Nanobody substitutions against an enoyl-CoA hydratase/isomerase family protein

The target is an enoyl-CoA hydratase/isomerase family protein from Betaproteobacteria: MDYPTMSAELVTVQKFSTHTELSLNRGDKANALSAELVDALTNAVDAAHQDGTQLLSIRGAGKNFCAGFDLSSLDRETDETLIERLRRAECLLQSIYHAPFATVALIQGGAYGAGFDIAMACDYRIAAPESRFRMPGWRMGLALGTRRTAARVGQETAFSFLRAAAVIDANSALASKFITEIADPVTWPRRLDEISSELNALPSGSYPRLKRILLNDTRTADLQDLLDSLRAEPLKPRMLRYVESKS

The starting binder is a 123-residue nanobody: QVQLQESGGGLVQPGGSLRLSCAASGFDFFFFSMNWVRQAPGEGREWVSSIRWFSGNTYYADSVKGRFTIARDNVKNTLYLLMDSLKSDDTAVYYCARPSYGYGGYLEFFDSWGQGTQVTVSS

The site is largely helical. The binder's CDR1 meets target C91, R219, T220 and L223, while CDR2 gathers polar side chains around target D46 and sets aromatic rings near target C91, Q94 and S95. CDR3 reaches across target G52, H98, P100, G205, P208 and R212. Residues are numbered sequentially along each chain, not by an antibody scheme.

All structures and effects on binding described here are computed, not measured. Each variant is built from the incumbent, the best design so far, and compared with it.

What does F32→Y + W53→Q + G105→R do to the starting binder?

It is predicted to stabilize the complex, and it becomes the incumbent. In CDR1, Y32 adds a hydroxyl and grazes target D217 as well as R219. In CDR2, the smaller, polar Q53 gives up the tryptophan's packing against target C91 and Q94 for a faint contact with R219. In CDR3, R105 brushes target Q50, where glycine had no steady partner.

Elsewhere, binder Y103 gains a hydrogen bond to the target T53 backbone, binder R52 loses one to target Q50, and binder F54 leaves target T42 and D46. Because the substitutions arrive together, none can take the credit alone.

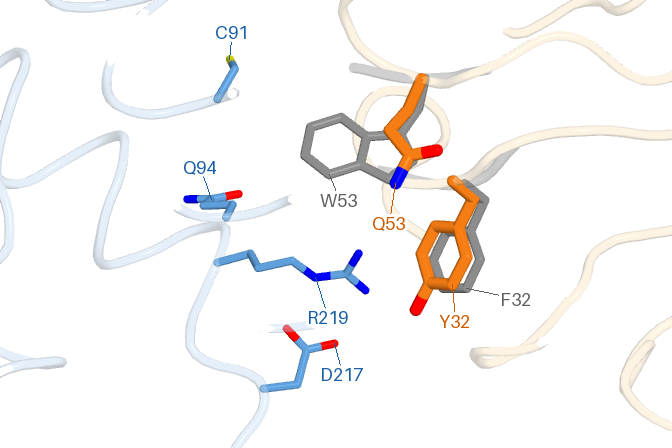
Binder W53→Q and F32→Y, with old side chains in gray, new ones in orange, and target C91, Q94, D217 and R219 in blue. In every panel, a dashed line is a polar contact in that particular model; the text follows the consensus of the predictions, so the two can differ.

How does G104→K in CDR3 fare?

The lysine is predicted to be severely damaging, so G104 stays. Glycine lies lightly against target H49 and Q50, whereas lysine only skims Q50, and binder Y103 loses its hydrogen bond to target T53. The loop may need glycine's small size or backbone freedom here.

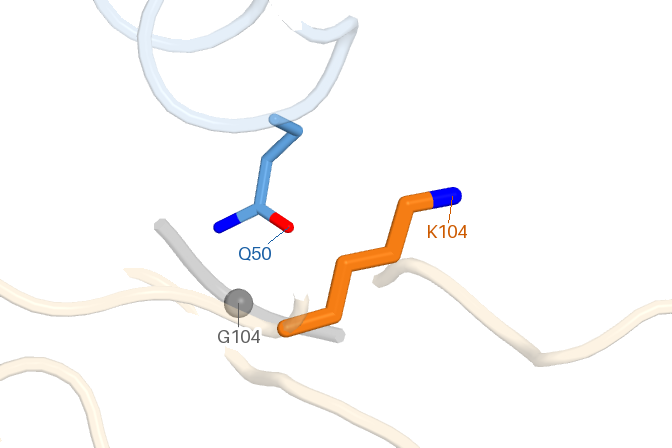
Binder G104→K beside target Q50.

What follows from F31→V in CDR1?

A large destabilization is predicted, and the incumbent stands. F31 rests against target R219, T220 and L223, and its backbone hydrogen-bonds to R219. Valine keeps only the L223 contact, which suggests that it is too short to span this patch. Binder D28 and F109 also lose contacts, and new ones from binder S100 and Y101 apparently do not compensate.

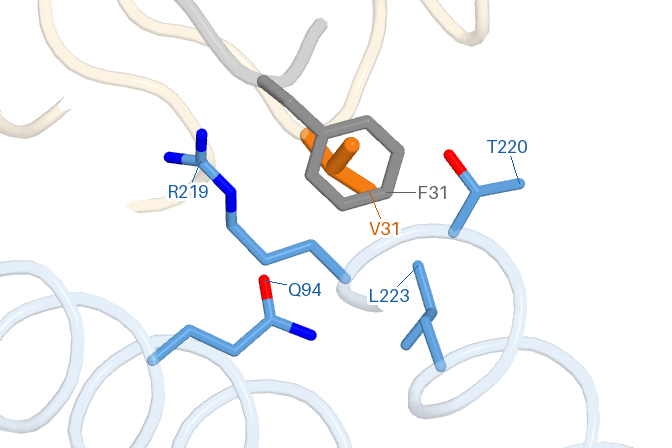
Binder F31→V with target Q94, R219, T220 and L223.

What about F31→G + F54→I + Y101→H, which alters all three CDRs?

This combination is predicted to destabilize the complex greatly and is dropped. In the incumbent, binder F31 covers the patch around target T220, binder F54 lies on target C91, and binder Y101 packs against target H98 and R212 while hydrogen-bonding to H98. The variant cannot be placed reliably on the target. Lost aromatic surface is a plausible cause, though the blame cannot be divided.

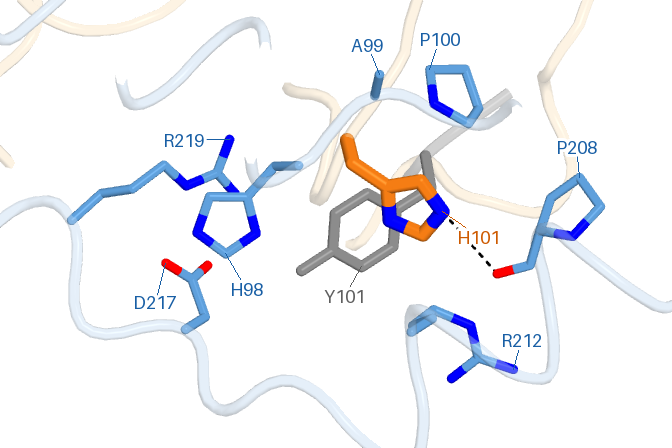
Binder Y101→H amid target residues including H98, P100, R212 and R219.

Does Y59→V in CDR2 change the picture?

It is predicted to be highly damaging, and Y59 is retained. The tyrosine leans on target Q50, which a short, branched valine may be unable to reach. That remains an inference, because the variant has no dependable bound structure.

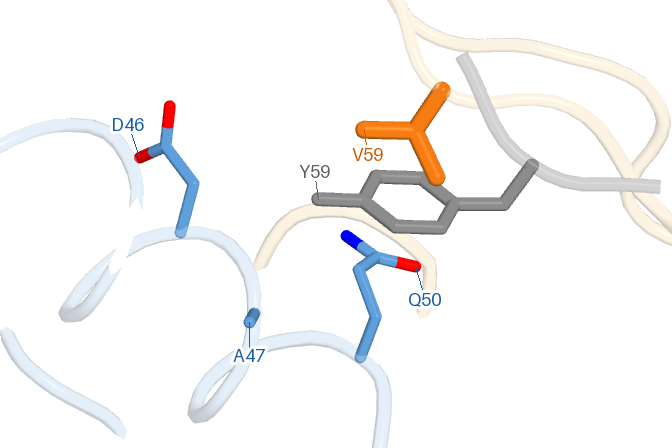
Binder Y59→V near target D46, A47 and Q50.

What is the effect of R52→G + G104→S + F109→M?

The prediction is a much less stable complex, so none of these is carried forward. Binder R52 in CDR2 lies against target D46 and H49, forming a salt bridge with the former and a hydrogen bond with the latter. In CDR3, G104 grazes target H49 and Q50, and F109 covers target G205. The variant's own contacts are uncertain. Removing the side chain at 52, restricting the backbone at 104 or losing the flat ring at 109 could each contribute.

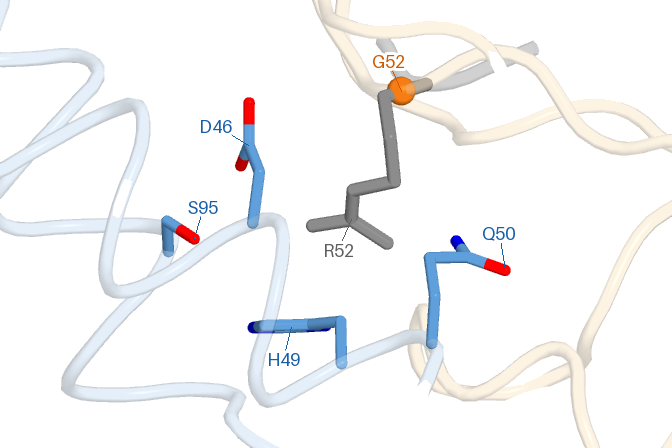
Binder R52→G with target D46, H49, Q50 and S95.

How does the complex respond to F54→L in CDR2?

It is predicted to be strongly destabilized, leaving the incumbent in place. F54 sits against target C91, and no convincing arrangement emerges with leucine. Since both side chains are nonpolar, this spot seems to call for the ring's size or flatness as well.

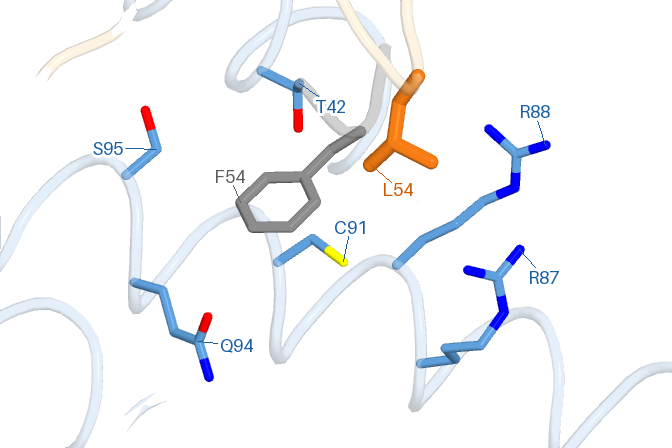
Binder F54→L with target residues including T42, C91, Q94 and S95.

Where does R52→N + Y101→F + Y103→F lead?

The set is predicted to be very damaging and is discarded. Neutral asparagine cannot reproduce the salt bridge from binder R52 to target D46. Both CDR3 rings survive but lose their hydroxyls: in the incumbent, Y101 hydrogen-bonds to target H98, and Y103 bonds to the target T53 backbone while packing against target T53, P100 and F101. Lost polar contacts may matter, but with no trustworthy placement and simultaneous changes, the cause stays open.

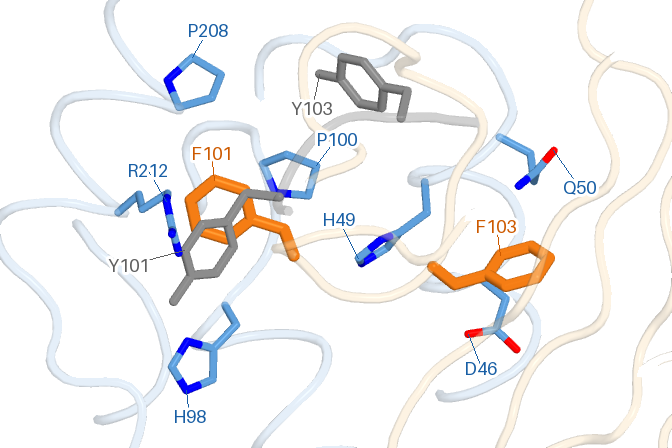
Binder Y101→F and Y103→F with target residues including H49, H98, P100 and R212.

What happens with Y103→W alone?

Tryptophan is predicted to destabilize the complex sharply, so Y103 remains. Where the variant would sit is unclear. Its bulkier double ring may fit poorly in the space tyrosine occupies beside target T53, P100 and F101.

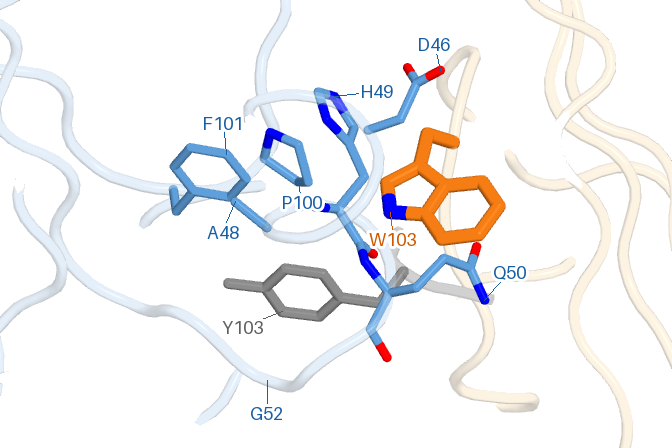
Binder Y103→W, laid onto the incumbent's pose, with target residues including H49, G52, P100 and F101.

And R52→M in CDR2?

This substitution is predicted to be advantageous and joins the incumbent. Methionine forgoes arginine's salt bridge to target D46 and hydrogen bond to H49, yet packs against both and against target Q50. In CDR3, Y101 gains packing with target P100, the G102 backbone bonds to target H49, and Y103 trades its bond to target T53 for contact with P208. A long, flexible side chain thus appears to serve position 52 without a charge, perhaps because it costs less to pull out of water.

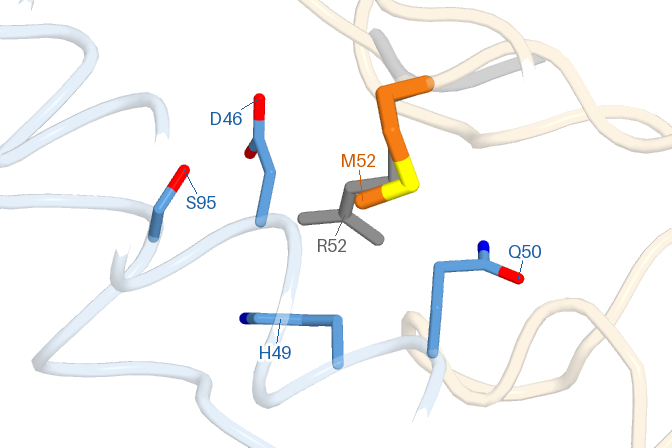
Binder R52→M beside target D46, H49, Q50 and S95.

What comes of Y101→G in CDR3?

It is predicted to be damaging, and the tyrosine is kept. The ring's packing against target H98, P100 and R212 gives way to a backbone hydrogen bond with target R219. Binder Y103 exchanges target P208 for H49, and binder Y106 loses target D51. The new bond seems an incomplete replacement for a broad aromatic surface.

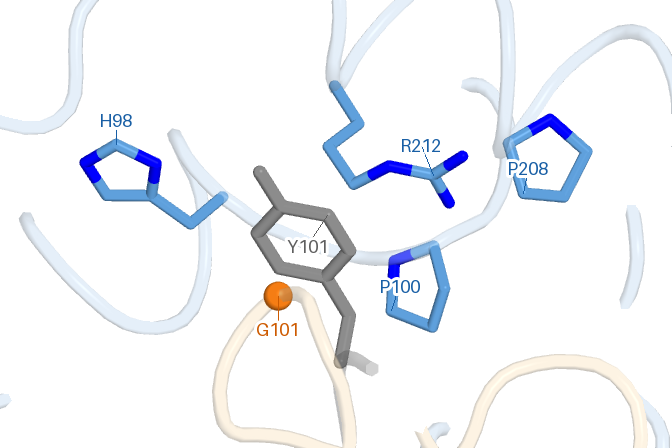
Binder Y101→G with target H98, P100, P208 and R212.

How does the neighboring S100→G compare?

It is predicted to be tolerated, with essentially no change, so the incumbent keeps S100. Serine only brushes target R212, and glycine has no lasting contact. Other contacts shift, with binder F30 gaining target C91 and binder G102 losing its bond to target H49, among others. The serine side chain probably contributes little.

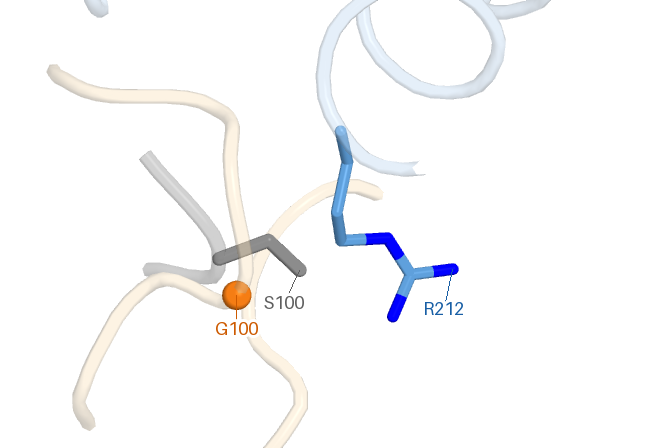
Binder S100→G near target R212.

What does F54→T do in CDR2?

Threonine is predicted to destabilize the complex heavily and is not adopted. In the incumbent, F54 packs against target C91 and Q94, whereas the small, polar threonine meets target T42 and C91. Hydrogen bonds from binder D28 to target T220 and from binder F31 to target R219 also disappear, although binder S100 and F109 gain contacts. As with leucine, the likely shortfall is the missing ring.

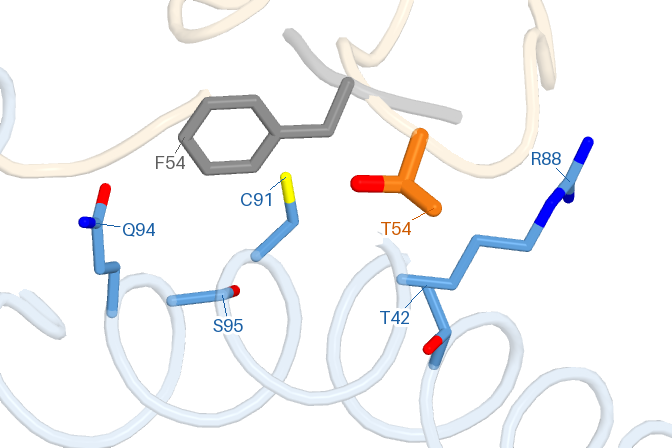
Binder F54→T with target T42, R88, C91, Q94 and S95.

What is the result of F29→I in CDR1?

Isoleucine is predicted to stabilize the complex, and this variant becomes the incumbent. Neither residue touches the target steadily. Binder F30 gains packing with target C91 and binder F54 with target S95, while binder D28 and G102 lose hydrogen bonds and binder Y101 leaves target P100. These contacts do not clearly explain the gain, which may come from a change in the shape of CDR1.

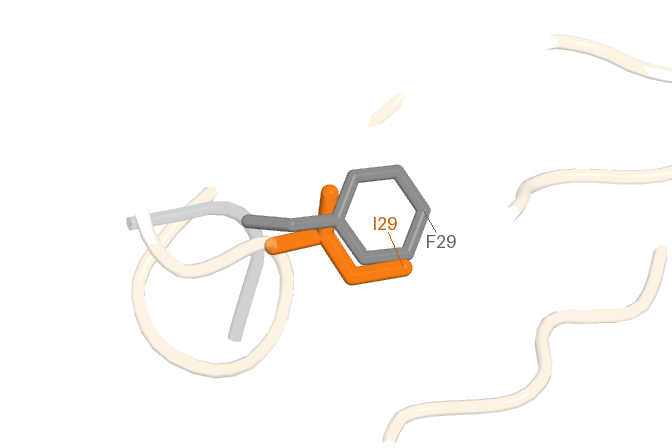
Binder F29→I, with no target residue close enough to be drawn.

The best design overall carries F29→I + F32→Y + R52→M + W53→Q + G105→R. It is predicted to form a far more stable complex than the starting binder, and its interface is modelled with confidence. Its sequence is: QVQLQESGGGLVQPGGSLRLSCAASGFDIFFYSMNWVRQAPGEGREWVSSIMQFSGNTYYADSVKGRFTIARDNVKNTLYLLMDSLKSDDTAVYYCARPSYGYGRYLEFFDSWGQGTQVTVSS

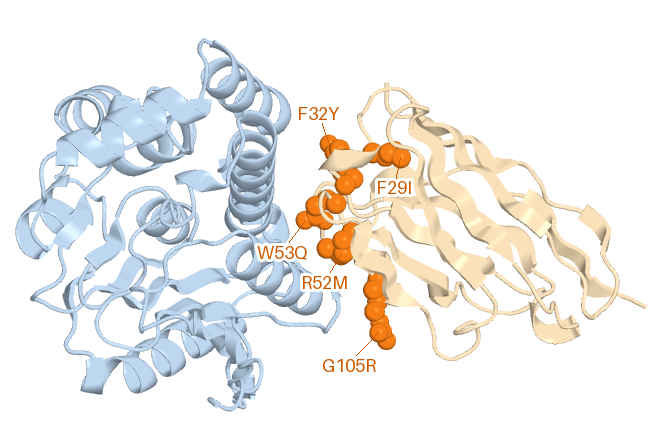
The whole final complex, with the target in pale blue, the binder in pale orange, and side chains that differ from the start as orange spheres.

What, then, does this target want from a binder?

The predictions favor aromatic side chains spread across the site: binder F31 against target R219, T220 and L223; binder F54 against target C91, Q94 and S95; binder Y59 on target Q50; binder Y101 on target H98 and R212; and binder Y103 on target P100 and F101.

Around target D46, they favor methionine over arginine at binder position 52, next to hydrogen bonds from binder S55 and N57. Away from direct contact, they prefer isoleucine to phenylalanine at binder position 29. In the final model, binder Y32 and Q53 hydrogen-bond to target R219 and S95 respectively, though their benefit is predicted only as a set with binder R105.

The changes to avoid in the binder, by these predictions, are replacing the rings at 31, 54, 59 or 101 with smaller nonaromatic residues, enlarging Y103 to tryptophan, and putting lysine in place of G104.